# Nanobody design against a Chloroflexota HTH domain-containing protein

This site asks a binder to cover a largely helical surface on which nonpolar side chains and tyrosines lie among charged and amide groups. Burying the nonpolar parts is generally favorable, but any polar group that loses its water needs a new partner. The target is an HTH domain-containing protein from a Chloroflexota bacterium, possibly one domain of it, and the binder is a 123-residue nanobody. All structures and binding effects described here are computed predictions, not laboratory measurements.

Target sequence: MARDTIRAVRLVYLYDLLKQEPQSIRDLALQCGVSNDTITRDLVDLQLAPMCLRLRALDGRWTVAEERDG

Starting nanobody: QVQLVESGGGLAQAGGSLRLSCAASGRTFSRYIMAWFRQPPGKEREFVAAGSASGDVAYYADSVKGRFTISRDNAKNTVYLQMNSLKPEDTAVYYCAALLLDANGILGGFDYWGQGTQVTVSS

Modelled complex:
Amino acid sequence: MARDTIRAVRLVYLYDLLKQEPQSIRDLALQCGVSNDTITRDLVDLQLAPMCLRLRALDGRWTVAEERDG
Amino acid sequence: QVQLVESGGGLAQAGGSLRLSCAASGRTFSRYIMAWFRQPPGKEREFVAAGSASGDVAYYADSVKGRFTISRDNAKNTVYLQMNSLKPEDTAVYYCAALLLDANGILGGFDYWGQGTQVTVSS
């Protein structure tokens, strides 16, 4: 069963979107057709291995943080 | 408009390797998420691997993790699938697919698909 196919594509998609510009969880959920809770879990997974991204939020918008972000 | 052409399929022995290529036509290749899917005989098409537009992250189906590697060369408008430690279960038609990063999201699936290339792995 290709059940996890959508999630893998979604994680790559979220990564590319967050690198382009800050995004709210609501906007990401709408673009991906999933719940806010699903996006919240995806953002946790993006910060784990293998990607180990550093994410930050400002005024409810998420983005990829720079390596030495203070 | 993007056209995708796969190559590199063929016959392999179990334990062997193959490298698939997918050449993309058109401008803005760097704006596409690229993925590989496969359709085994008599089964539905299934996800294999997806790579970010920059090529710096990738995700894989559990069945191929550690054996297959997706990569891309944006200067050549080409995405690759390196297939190592091949098993008879990897026998399938392999397709590359492209998804444009834009406001349409991912609900409609991938925008462009190649014609497919056959990979056959004998035991």
């Amino acid at each position: 069963m290709a059940r996890d196919t959508i999630r893998a594509v979604r994680l790559v998609y979220l990564y590319d979107l967050l690198k382009q510009e800050p995004q709210s969880i609501r906007d990401l959920a709408l673009q991906c057709g999933v719940s806010n809770d699903t996006i919240t879990r995806d953002l946790v997974d993006l910060q784990l291995a293998p990607m180990c991204l550093r994410l930050r939020a400002l005024d409810g918008r998420w983005t990829v943080a720079e390596e030495r972000d203070g | 408009q993007v056209q995708l052409v796969e190559s590199g399929g063929g016959l392999a022995q179990a334990g062997g390797s193959l490298r698939l290529s997918c050449a993309a036509s058109g401008r803005t290749f760097s704006r596409y998420i690229m993925a590989w899917f496969r359709q085994p005989p008599g089964k539905e098409r299934e996800f294999v691997a997806a790579g970010s537009a920059s090529g710096d992250v990738a995700y894989y189906a559990d069945s191929v993790k550690g054996r297959f590697t997706i990569s891309r060369d944006n200067a050549k408008n080409t995405v690759y699938l390196q297939m190592n430690s091949l098993k008879p279960e990897d026998t399938a038609v392999y397709y590359c697919a492209a998804l444009l990063l834009d406001a349409n999201g991912i609900l409609g699936g991938f925008d462009y698909w190649g014609q497919g290339t056959q990979v056959t792995v004998s035991s």

Numbering runs sequentially along each chain rather than by an antibody scheme. Target residues are always labelled as such, and all others belong to the binder.

In the starting model, framework residues F37 and F47 rest on target T5, and I33 of CDR1 meets target V12 and Y13. CDR2 covers the region around target Y15 and M51, while CDR3 lies across target V9, R10, Y13 and C32. Each variant is made from the running best, initially this design, and compared with it.

1. D102T is predicted to be helpful and is carried forward. This CDR3 residue hydrogen-bonds to target Y13 through its backbone both before and after, so the contacts do not explain the gain. Removing a negative charge may contribute.

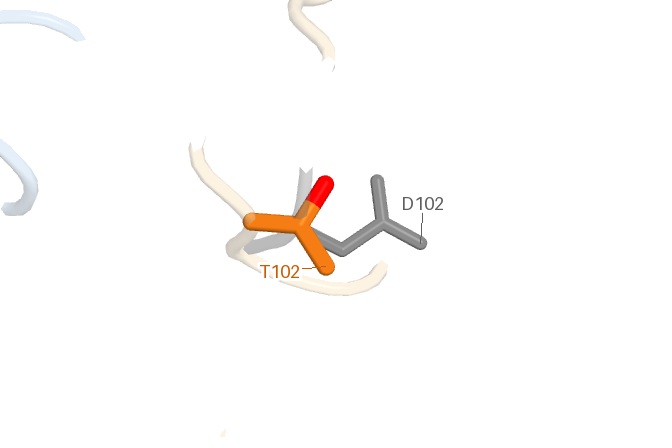
D102T is shown with the old side chain gray and the new one orange; target residues, blue in close-ups, are too distant to appear here. In every panel, a dashed line is a polar contact in that particular model; the discussion ignores those that don't recur across predictions.

2. A53R+L101V is superior by the score and becomes the running best. In CDR2, A53 offers only a backbone hydrogen bond to target D16. Arginine keeps it, lies against that aspartate, forms a salt bridge with it, and adds hydrogen bonds to its backbone and to target Q20. In CDR3, the shorter V101 stays on target D16 but trades target Y13 and Q20 for target L17. The new polar network is a plausible cause, although neither mutation is tested alone.

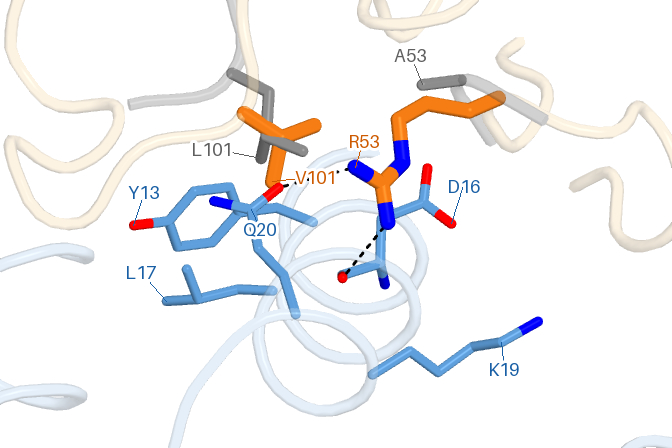
A53R+L101V is shown with target Y13, D16, L17, K19 and Q20.

3. With I33H+S52M, predicted affinity falls sharply. In the running best, I33 touches target V12 and Y13, and S52 of CDR2 sits against target Y15. The variant cannot be placed reliably, so its contacts are unknown. A polar ring on a nonpolar patch, or a long side chain in a small space, could each be responsible.

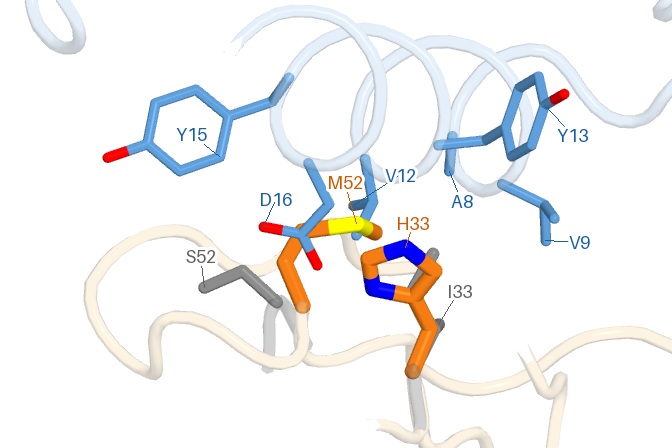
I33H+S52M is laid onto the earlier design's pose, near target V12, Y13, Y15 and D16.

4. I33L is predicted to be harmless but brings no clear gain, and is not kept. Leucine covers target V12 and Y13 as isoleucine does, and Y59 picks up target L46. Either aliphatic shape appears to fit.

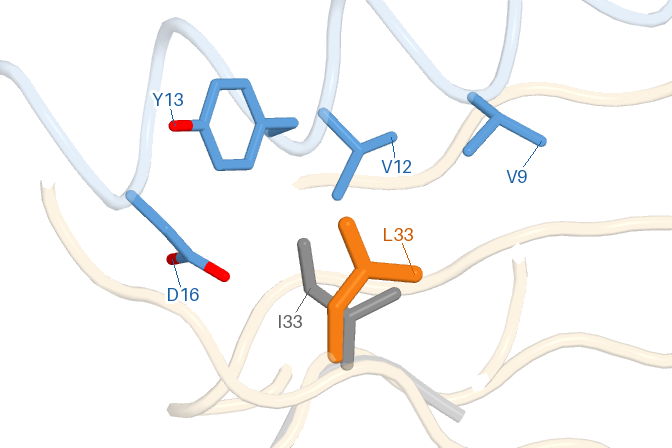
I33L is shown among target V9, V12, Y13 and D16.

5. N104Q+F110P is far inferior by the score. CDR3 position 104 has no lasting contact with either side chain, while proline gives up the contact of F110 with target V9. The binder shifts, F47 also leaves target V9, and R53 loses its hydrogen bonds to target Q20 and the target D16 backbone. New contacts, including L99 on target V9, do not compensate. Losing the ring or constraining the backbone at 110 is the likelier cause, though it is not isolated.

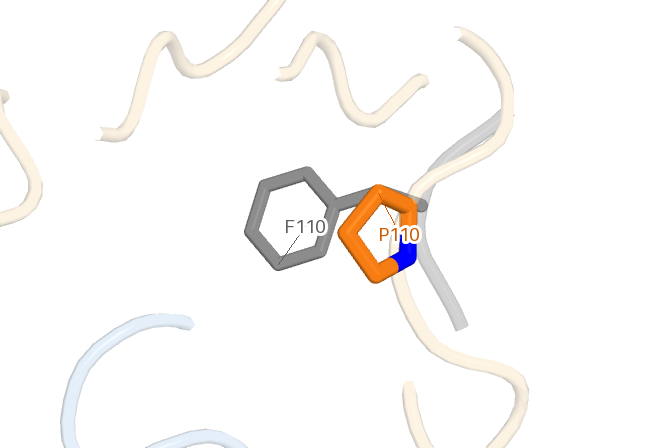
F110P is shown with the old binder laid onto the new pose and no target residue near enough to draw.

6. Predicted affinity falls with R53A+T102D+G105S. Two of these mutations restore starting residues, and alanine at 53 retains only the backbone bond to target D16. In CDR3, S105 loses the backbone hydrogen bond that glycine makes to target Y13, and L107 replaces I106 on target R10 and Y13. The loss cannot be assigned to one mutation.

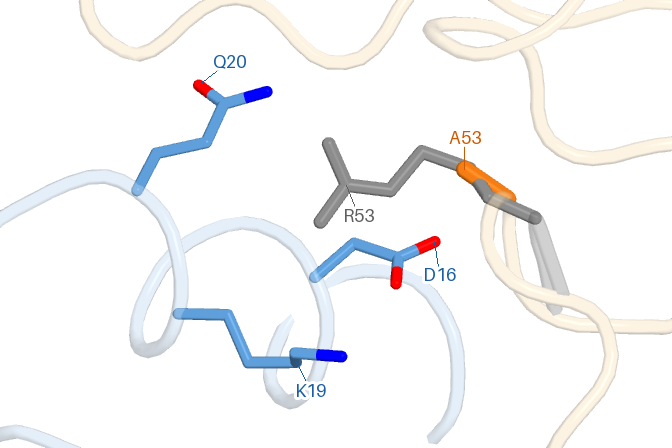
R53A is shown beside target D16, K19 and Q20.

7. Y59F+L99F+L107G is predicted to be very harmful. Beforehand, Y59 of CDR2 spans target A8, L11, V12 and M51, while in CDR3 L107 covers target C32 and G33 and L99 has no consistent contact. No dependable pose emerges for the variant. The missing hydroxyl, the added bulk at 99 and the deleted leucine side chain all remain possible causes.

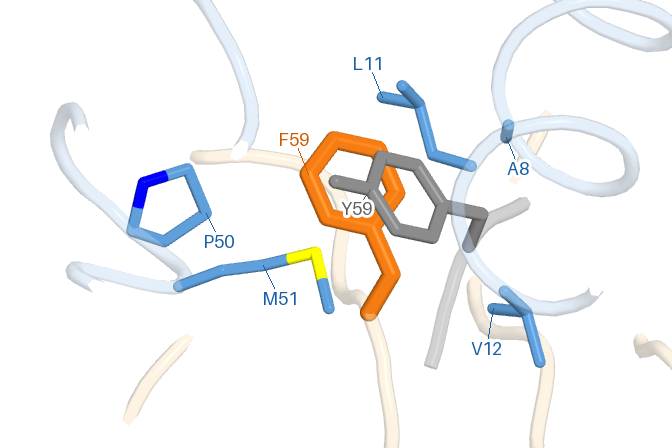
Y59F is shown with target A8, L11, V12, P50 and M51.

8. V57G+A103S is inferior by the score. V57 of CDR2 sits against target Y15 and M51, which glycine only grazes. In CDR3, S103 loses the backbone hydrogen bond from position 103 to target Q31, and R53 also sheds hydrogen bonds. Reduced nonpolar cover and a disturbed loop could both matter.

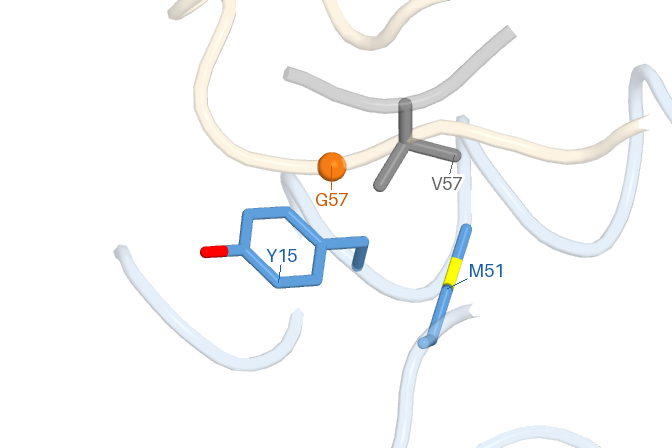
V57G is shown next to target Y15 and M51.

9. V101I+A103P lowers predicted affinity. Residue 101 moves from target D16 and L17 to target Y13. Proline, which restricts the backbone and lacks an amide hydrogen, merely brushes target L30 and Q31, and the hydrogen bond to the latter is gone. The pose shifts and the R53 network thins, suggesting that changes in CDR3 can unsettle CDR2.

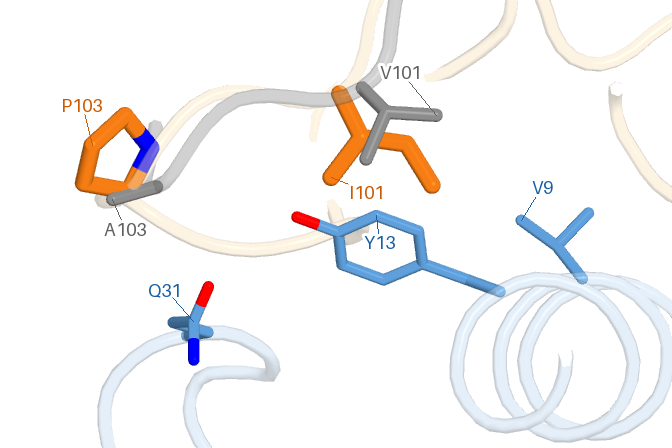
V101I+A103P is shown with target V9, Y13 and Q31, the old binder laid onto the new pose.

10. R53A+G105I+I106P is predicted to be harmful. The arginine's side-chain interactions disappear again. I105 keeps a backbone bond to target Y13 and adds one to target Q31. I106 had covered target R10, Y13 and C32 and bonded backbone to backbone with target Q31, whereas proline only skims that glutamine. L107 moves onto target R10 and Y13, but the losses at 53 and 106 probably outweigh the additions.

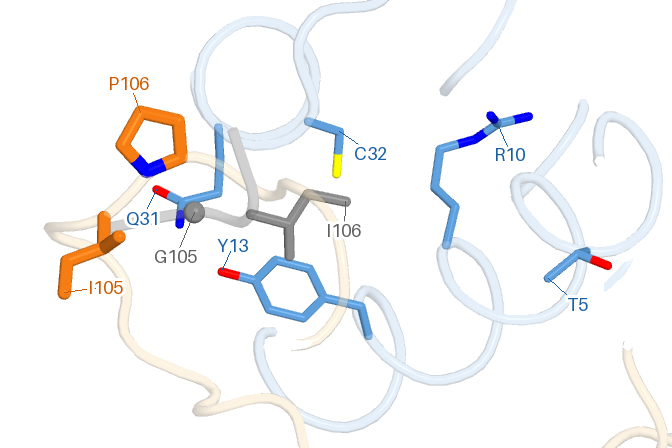
G105I+I106P is shown with target T5, R10, Y13, Q31 and C32.

11. G51I leaves predicted affinity about level, and the running best stands. Glycine and isoleucine at this CDR2 position both make only marginal contact with target V12, so the extra bulk seems tolerated without adding to the interface.

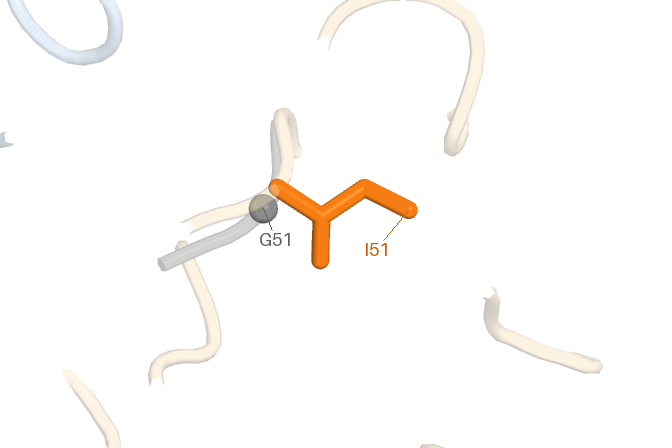
G51I is shown with no target residue close enough to draw.

12. Predicted affinity rises with I33L+N104G, and both mutations are carried forward. L33 stays on target V12 and Y13, while G104 makes a backbone hydrogen bond to target Y13 that asparagine did not. V57 gains target L53 and Y59 gains target L46, although R53 loses its salt bridge and A103 trades its hydrogen bond to target Q31 for packing. Since I33L alone is neutral on the same background, N104G appears to make the difference, by itself or together with leucine. Glycine may let the loop turn closer to the tyrosine.

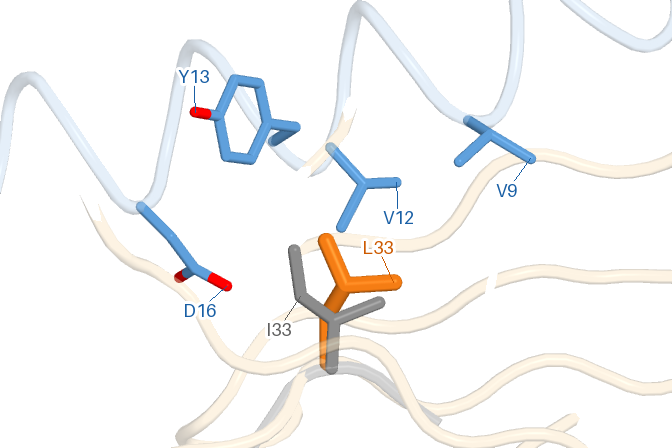
I33L is shown against target V9, V12, Y13 and D16.

13. G51I+S54N+D56W, all in CDR2, is superior by the score and becomes the running best. D56 had touched and hydrogen-bonded to target Y15. N54 now does both, where serine had no stable contact. W56 only grazes target Y15 and M51, and I51 remains marginal at target V12. A neutral amide may suit the tyrosine's surroundings better than a carboxylate, but the individual contributions are unresolved.

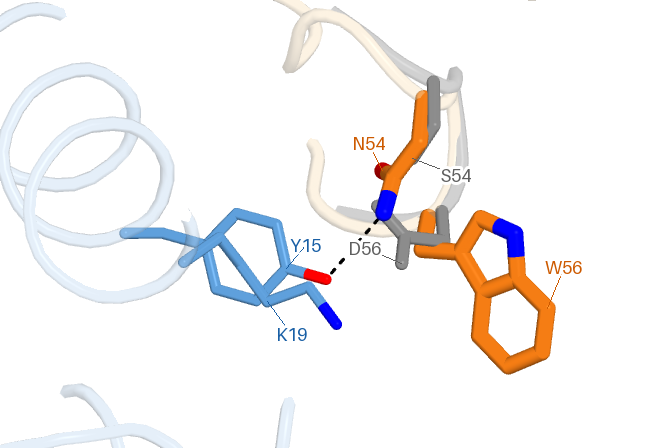
S54N+D56W is shown with target Y15 and K19.

14. V57Y+A58I makes predicted affinity fall steeply. Tyrosine keeps target Y15 and M51, drops target L53 and reaches target L11, V12 and L46. Meanwhile Y59 loses target V12, L46 and M51, and residue 58 loses its faint contact with target M51. The larger ring seems to compete with Y59 for one surface, though A58I may also be at fault.

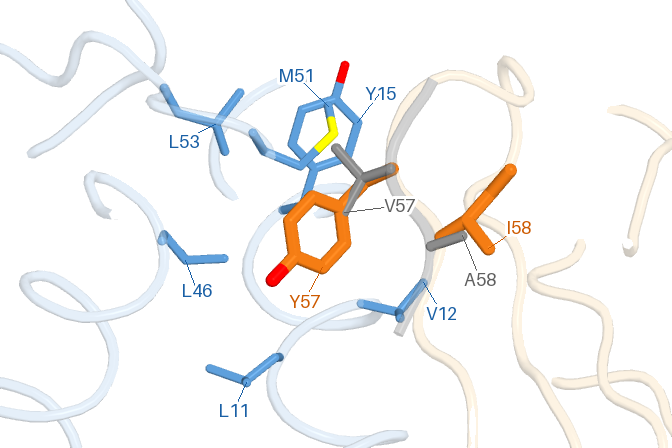
V57Y+A58I is shown with target L11, V12, Y15, L46, M51 and L53.

15. L107I is about equal by the score and is not adopted. Both isomers rest on target Q31 and C32, so the branching of this side chain appears to matter little.

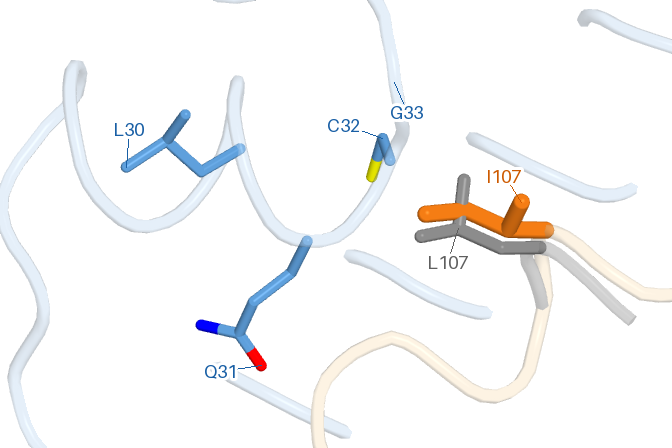
L107I is shown near target L30, Q31, C32 and G33.

16. V101L+I106P is predicted to be harmful. Leucine keeps target Y13 and D16 and adds target L17, while proline keeps target R10 and Y13 and exchanges target V9 for target C32. R53 regains its salt bridge, yet G104 and G105 both lose their backbone bonds to target Y13. Proline may distort the loop, which fits the other variant containing I106P, although neither isolates it.

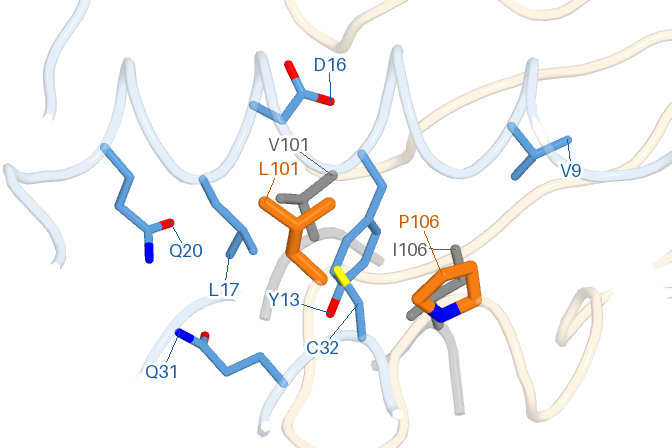
V101L+I106P is shown with target V9, Y13, D16, L17 and C32.

The overall best is variant 13, which carries I33L+G51I+A53R+S54N+D56W+L101V+D102T+N104G. It is far superior to the starting design by the score, and its interface is predicted with confidence.

Final nanobody: QVQLVESGGGLAQAGGSLRLSCAASGRTFSRYLMAWFRQPPGKEREFVAAISRNGWVAYYADSVKGRFTISRDNAKNTVYLQMNSLKPEDTAVYYCAALLVTAGGILGGFDYWGQGTQVTVSS

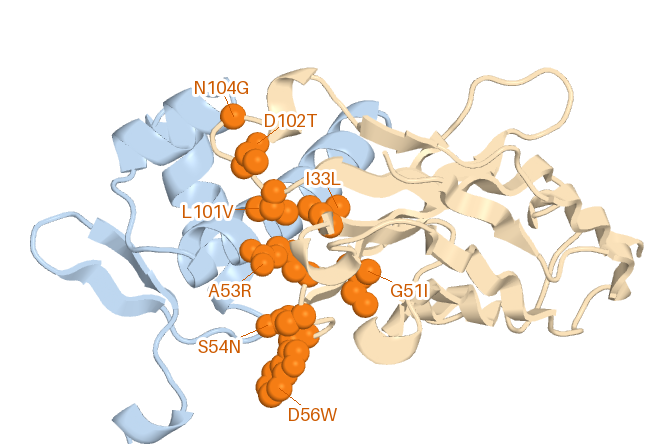
The final complex is shown with the target pale blue, the binder pale orange and the side chains that differ from the start as orange spheres.

The predictions favor a binder that covers the nonpolar helical face and supplies hydrogen bonds to target Y13 and Y15. The cover comes from aromatic residues at 47, 59 and 110, leucine or isoleucine at 33 and 107, compact valines at 57 and 101, and isoleucine at 106. Target Y13 is held by the CDR3 backbone, with threonine preferred to aspartate at 102 and glycines at 104 and 105. Target Y15 is met by a small serine at 52 and an asparagine at 54. Arginine at 53 suits target D16 and Q20, although the best design does without its salt bridge.

The predictions disfavor variants with proline at 103, 106 or 110, glycine at 57 or 107, a large ring at 57 beside Y59, or histidine at 33 with methionine at 52. All of these warnings come from combined mutations, so they are less certain for any single position.